# Side-chain changes in a minibinder against a STAS domain

The surface covered by this binder was a mostly helical face of a STAS domain-containing protein from Hyphomicrobiales, together with neighboring loops. The binder, 91 residues long, met it mainly through its third and fourth helices.

Target sequence: MARNNEIKSNKFQCVADSTIRNAKPMAVSLGELMNSGHGIEIDCSAVEQADITFVQTLVSAQRSFASRDLPFVLARMSDIATSTFQRAGVAQPGMASSEPSRD

Starting binder sequence: MSEERELSEEEERRYLRSFAEFLERVLKSGDPEEARRLVRERLPRPYENVRVYIFDRNFMRQVLRAIERGDLEEAKRYVEVLKTIQKIFES

All structures and outcomes here came from prediction rather than measurement, and real binding may differ. Each mutant carried two mutations in the binder and was compared with the current lead, initially the starting design.

## Y to I at position 78, F to Y at position 89

On the binder's fourth helix, Y78 rested on target I20 and T53, while F89 sat among target A27, L30, M34, S60, A61 and S64. The mutant ranked worse. I78 no longer reached T53, and Y89 lost A27 and L30. The shorter side chain probably covered too little, and the added hydroxyl may have suited the largely nonpolar pocket poorly.

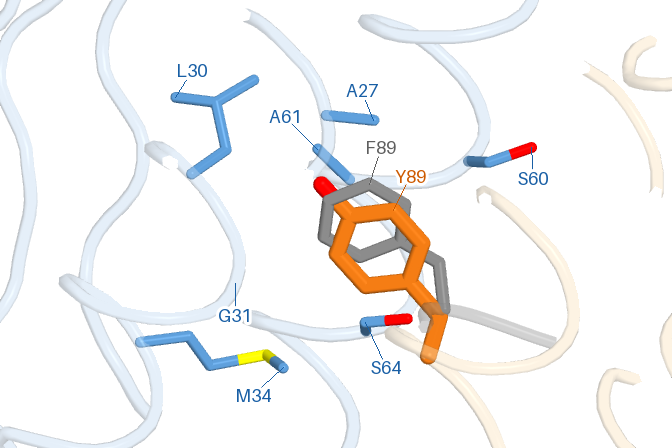
F to Y at position 89 near target A27, L30 and M34, with the old side chain gray, the new one orange and target residues blue. These views use one predicted model apiece and draw its polar contacts as dashes; the discussion ignores those that don't recur across predictions.

## I to L at position 54, V to G at position 81

Binder I54, on the third helix, lay against target G89, and V81, on the fourth, against target I20, A23 and T53. This pair ranked worse, although binder Y78 gained a hydrogen bond to target D51. Both new residues only grazed the target. Glycine likely left a hollow and may have loosened the helix.

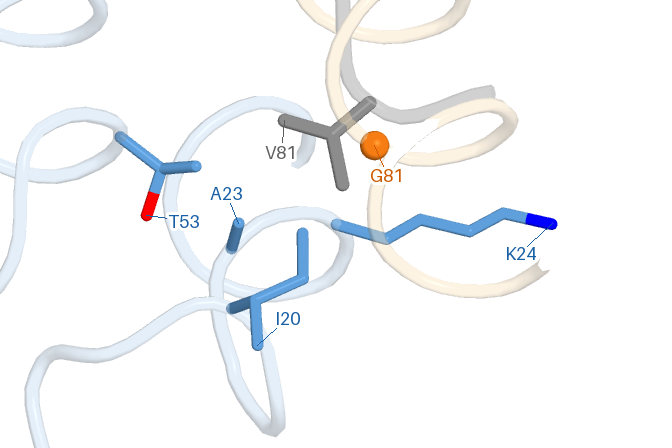
V to G at position 81, with target I20, A23, K24 and T53.

## I to A at position 54, E to Q at position 74

Binder I54 contacted target G89, and E74, on the fourth helix, just brushed target I20. The ranking hardly moved. A54 made only faint contact with target A88 and G89, and Q74 stayed peripheral, suggesting that neither original side chain contributed much here.

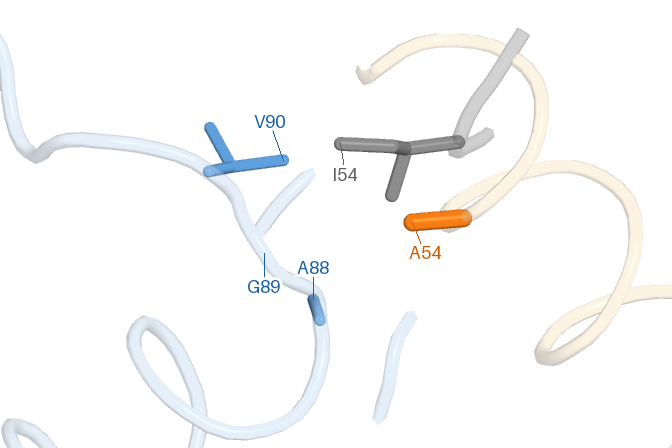
I to A at position 54, with target A88, G89 and V90.

## F to Y at position 59, T to L at position 84

Binder F59, on the third helix, covered target I52 and T53, while T84, on the fourth, scarcely reached target K24. The mutant ranked better and became the current lead. Y59 kept the ring's contacts, and both L84 and binder V81 now packed against K24. Covering the nonpolar stem of that lysine plausibly helped, though the two mutations could not be separated.

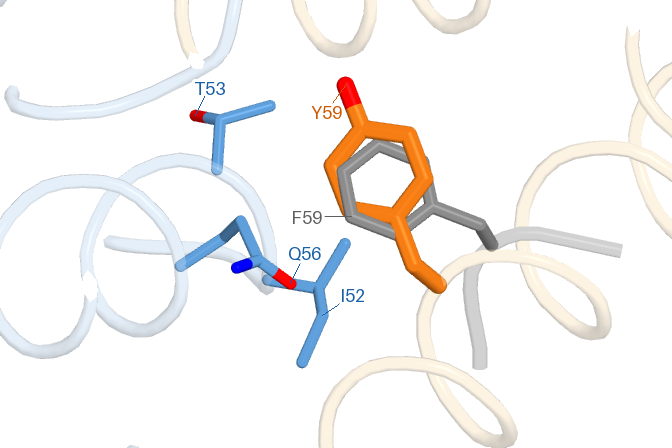
F to Y at position 59, with target I52, T53 and Q56.

## Y to E at position 59, L to W at position 84

The newly adopted Y59 lay on target I52 and T53, and L84 on target K24. Replacing them ranked far worse. The binder shifted, E59 lost T53, and W84 extended to target V28. A carboxylate was probably a poor cover for isoleucine, and the bulky tryptophan may have contributed to the displacement.

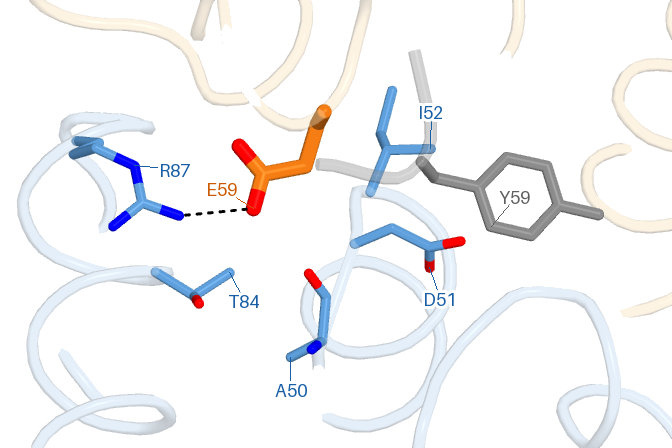
Y to E at position 59 near target D51 and I52, with the old binder laid onto the new pose.

## I to Y at position 54, V to E at position 81

Binder I54 touched target G89, and V81 nestled among target I20, A23, K24 and T53. The result ranked far worse, and the complex could not be placed with confidence. Burying a charge at position 81 was a plausible cause, but crowding by tyrosine could not be excluded.

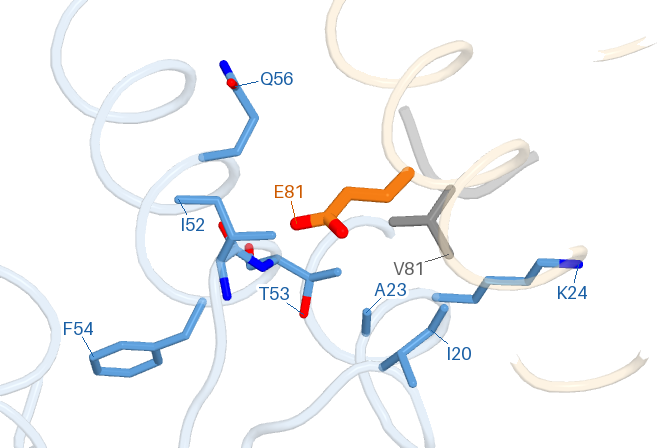
V to E at position 81 near target I20, A23 and T53, with the mutant laid onto the earlier design's pose.

## E to Q at position 74, V to K at position 81

Binder E74 had no consistent partner, whereas V81 occupied the site formed by target I20, A23, K24 and T53. This mutant ranked far worse and had no reliable binding arrangement. Because Q74 had been tolerated earlier, suspicion fell on the lysine. The site seemed to reject either charge.

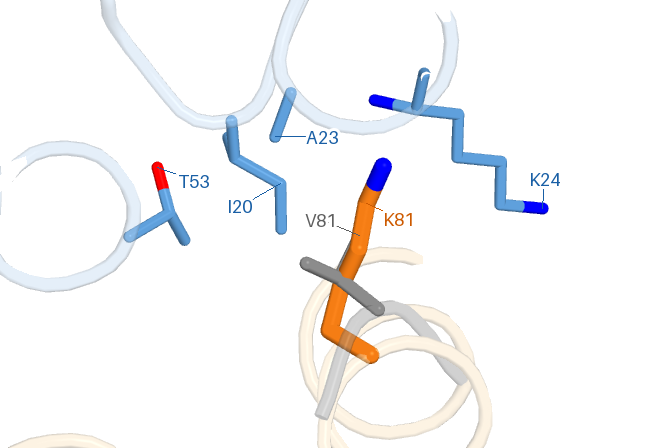
V to K at position 81 near target I20, A23 and K24, with the mutant laid onto the earlier design's pose.

## I to V at position 85, F to R at position 89

On the fourth helix, binder I85 met target Q56 and T57, and F89 filled the pocket by target L30 and M34. Together the mutations ranked worse. V85 kept its partners, but R89 left the pocket for target S60 and R63. Lost packing and repulsion between arginines likely outweighed the hydrogen bonds gained elsewhere.

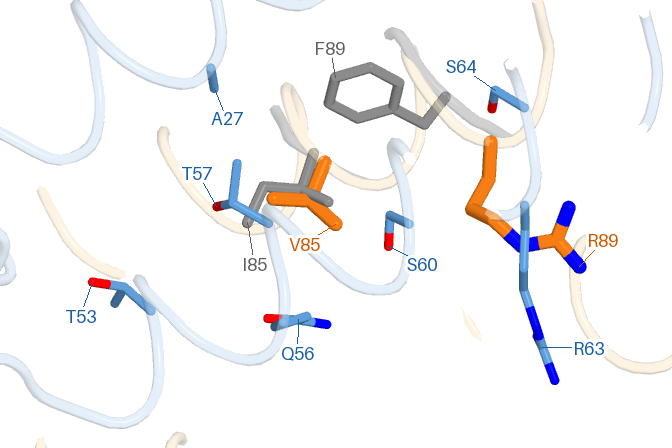
F to R at position 89 and I to V at position 85, with target Q56, T57, S60 and R63.

## R to N at position 77, I to V at position 88

Binder R77 leaned on target I20, and I88 on target A27 and V28, both from the fourth helix. The mutant ranked about level with the current lead. N77 still met I20, while V88 only skimmed target A27, G31 and M34. Some packing at this end of the helix was apparently dispensable.

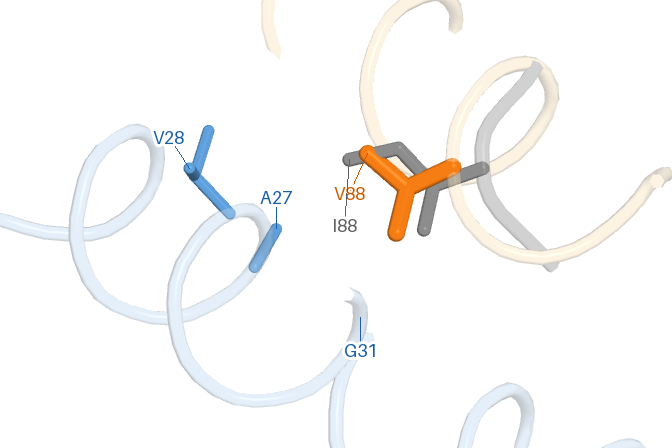
I to V at position 88, with target A27, V28 and G31.

## I to T at position 54, E to R at position 74

Binder I54 rested on target G89, and E74 lacked a steady contact. No clear change in rank followed. T54 lightly touched target A88 and G89, and R74 brushed target I20. Position 74 was probably too peripheral for even a charge reversal to matter.

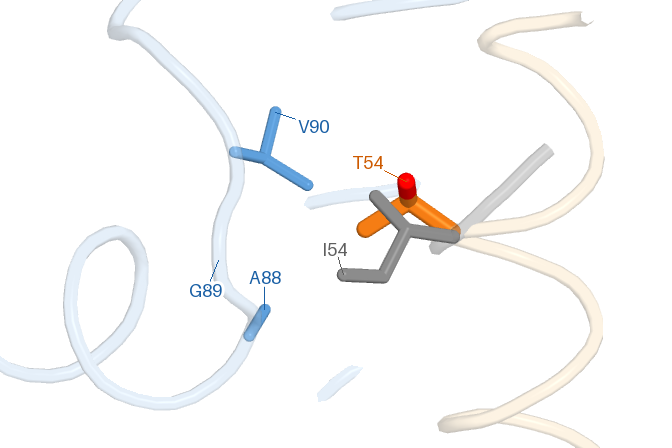
I to T at position 54, with target A88, G89 and V90.

## I to F at position 85, F to D at position 89

Binder I85 sat on target Q56 and T57, beside F89 in its pocket. This combination ranked far worse. F85 spread onto target A27 and S60, but D89 offered only a hydrogen bond to target S64. A short, charged side chain likely could not replace the buried ring, and F85 may have added strain.

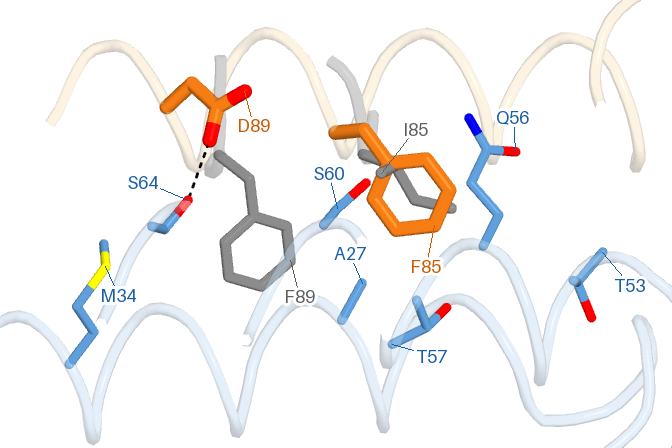
F to D at position 89 and I to F at position 85, with target A27, M34, Q56 and S64.

## Y to Q at position 59, E to Y at position 80

Binder Y59 covered target I52 and T53, and E80, on the fourth helix, formed a salt bridge with target K24. The mutant ranked worse. Q59 hydrogen-bonded to target Q56 but lost T53, while Y80 hardly reached K24. Losing the ring, the charge pair or both could explain the decline.

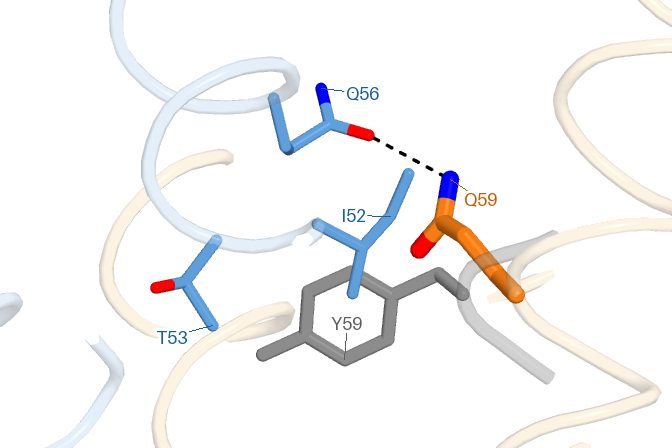
Y to Q at position 59, with target I52, T53 and Q56.

## R to M at position 77, F to I at position 89

Binder R77 contacted target I20, and F89 reached target L30, G31 and M34 within its pocket. These mutations ranked worse than the current lead. M77 retained I20, but I89 fell short of those pocket residues. Hydrophobicity alone seemed insufficient without the ring's size and shape.

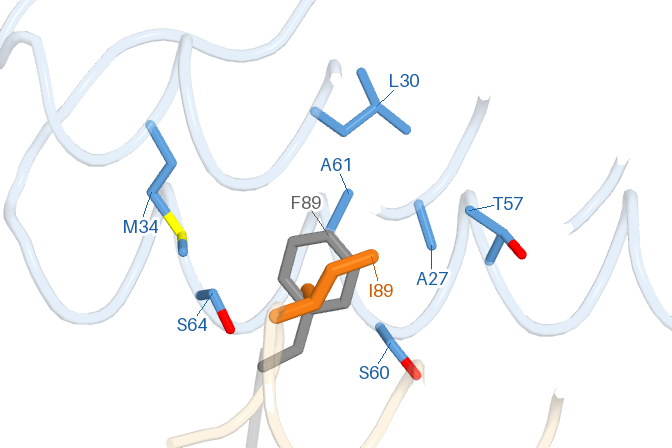
F to I at position 89, with target A27, L30, M34 and S60.

## F to L at position 55, Y to W at position 78

Binder F55, on the third helix, touched target Q56, V59 and V90. Y78 lay on target I20, I52 and T53 and hydrogen-bonded to target D51. The mutant ranked better, and both mutations were carried forward.

L55 had no stable contact, and W78 kept the packing without the hydrogen bond. Meanwhile binder R51 packed on target R63, I54 reached target V90, and Y59 hydrogen-bonded to target Q56. The broader ring may have covered its patch better, or the smaller leucine may have let its neighbors settle.

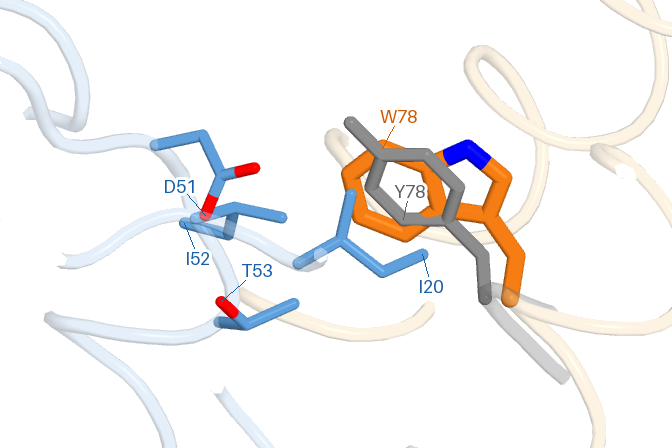
Y to W at position 78, with target I20, D51, I52 and T53.

## E to R at position 9, R to P at position 51

Binder E9, on the first helix, grazed target R63. R51, on the third, lay against target V59 and R63 despite sharing the latter's charge. The rank stayed essentially unchanged. R9 hydrogen-bonded to target S67, and P51 barely reached V59. Relief of repulsion may have offset the lost packing.

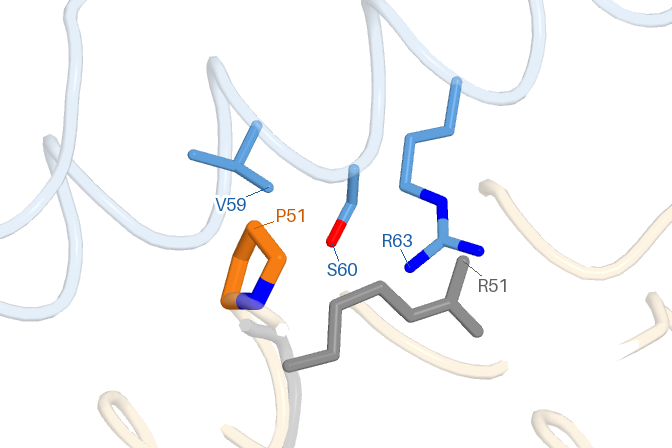
R to P at position 51, with target V59, S60 and R63.

## W to H at position 78, F to Q at position 89

Binder W78 spanned target I20, I52 and T53, and F89 held the pocket by target L30 and M34. Changing both ranked far worse. The binder moved, H78 kept only I20, and Q89 met only target S60, with a hydrogen bond. Smaller, more polar residues had probably weakened two anchors at once.

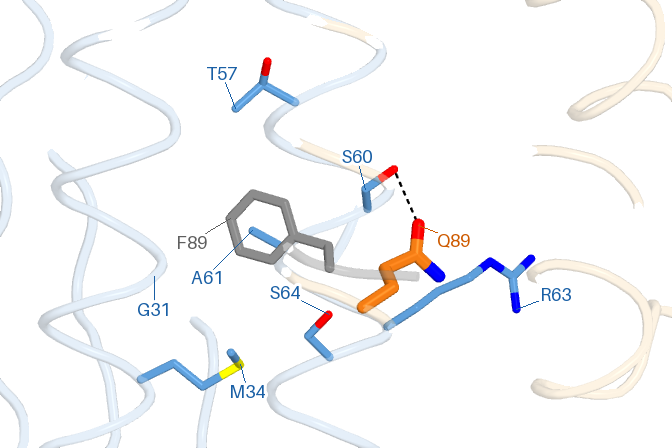
F to Q at position 89, with target M34, S60, A61 and S64.

## Q to D at position 62, R to E at position 77

Binder Q62, on the third helix, had no regular partner, and R77 rested on target I20. This mutant ranked better and took over as the current lead. D62 brushed target I52, and E77 still met I20. Elsewhere, binder Y53 gained contact with target G89, and N58 regained a hydrogen bond to the backbone of target A88. The mutated residues' own contacts did not explain the gain.

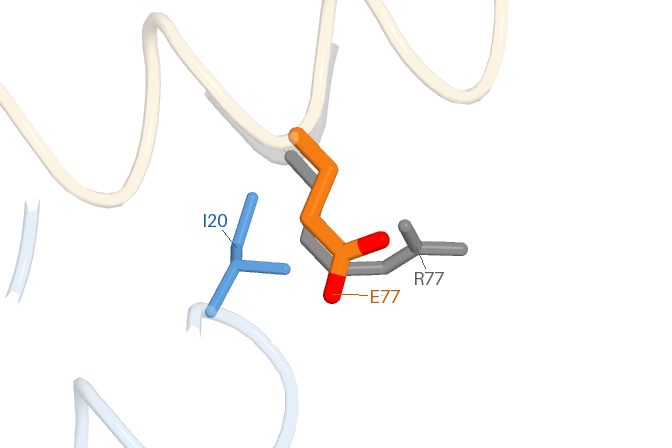
R to E at position 77, with target I20.

## N to R at position 58, K to M at position 83

Binder N58, on the third helix, touched target I52 and A88 and hydrogen-bonded to the A88 backbone, while K83, on the fourth, had no lasting contact. The pair ranked far worse. R58 kept the packing but lost the bond, and M83 stayed clear of the target. Arginine was probably too long for the polar fit that asparagine made.

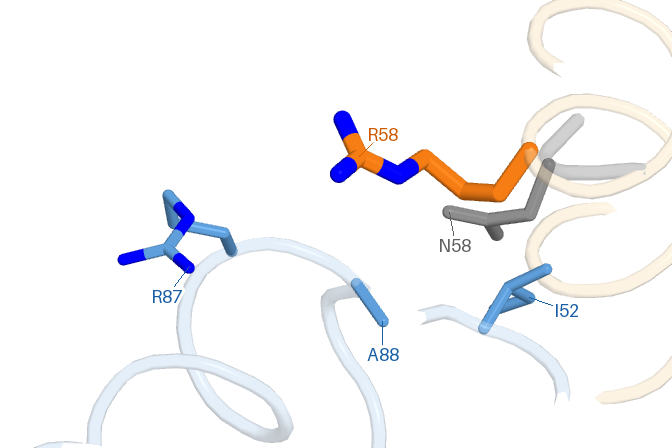
N to R at position 58, with target I52, R87 and A88.

## Y to F at position 53, I to F at position 85

Binder Y53, on the third helix, lay on target G89 and V90, and I85 on target Q56 and T57. The outcome was a far worse rank. F53 lost steady contact. F85 added target A27, but binder V81 lost target T53, and F89 lost target G31 and M34. The larger residue may have pried its neighbors away, although the missing hydroxyl could also have mattered.

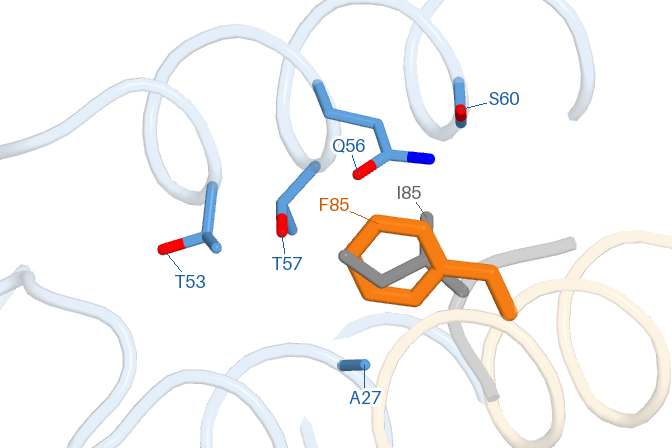
I to F at position 85, with target A27, T53, Q56 and T57.

## The best design and what the target favored

The best design ranked far better than the start and had a confidently predicted interface. It carried F to L at position 55, F to Y at 59, Q to D at 62, R to E at 77, Y to W at 78 and T to L at 84.

Final binder sequence: MSEERELSEEEERRYLRSFAEFLERVLKSGDPEEARRLVRERLPRPYENVRVYILDRNYMRDVLRAIERGDLEEAKEWVEVLKLIQKIFES

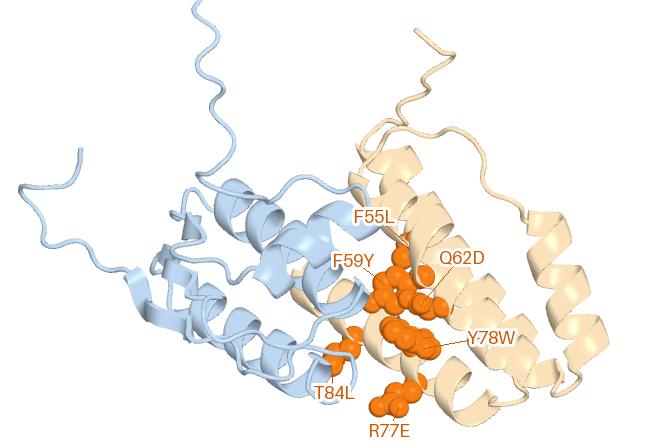
The final complex, with the target pale blue, the binder pale orange and side chains that differ from the start as orange spheres.

Because mutations came in pairs, preferences at single positions remained inferences. The predictions favored a nonpolar stripe along the binder's fourth helix: a large aromatic at 78 over target I20, I52 and T53, valine at 81 against target A23, leucine at 84 on target K24, a branched aliphatic residue at 85 over target Q56 and T57, and phenylalanine at 89 in the pocket by target L30 and M34.

On the third helix, they favored tyrosine at 59 over target I52 and T53, and asparagine at 58 bonded to the target A88 backbone. Acidic residues at binder positions 62 and 77 were favored as a pair, while 74 and 88 tolerated the changes tried, and 54 accepted small side chains in an earlier lead.

The predictions argued against glycine or charge at binder position 81, smaller or polar replacements for the ring at 89, removal of the ring at 59, and extra bulk at 58 or 85.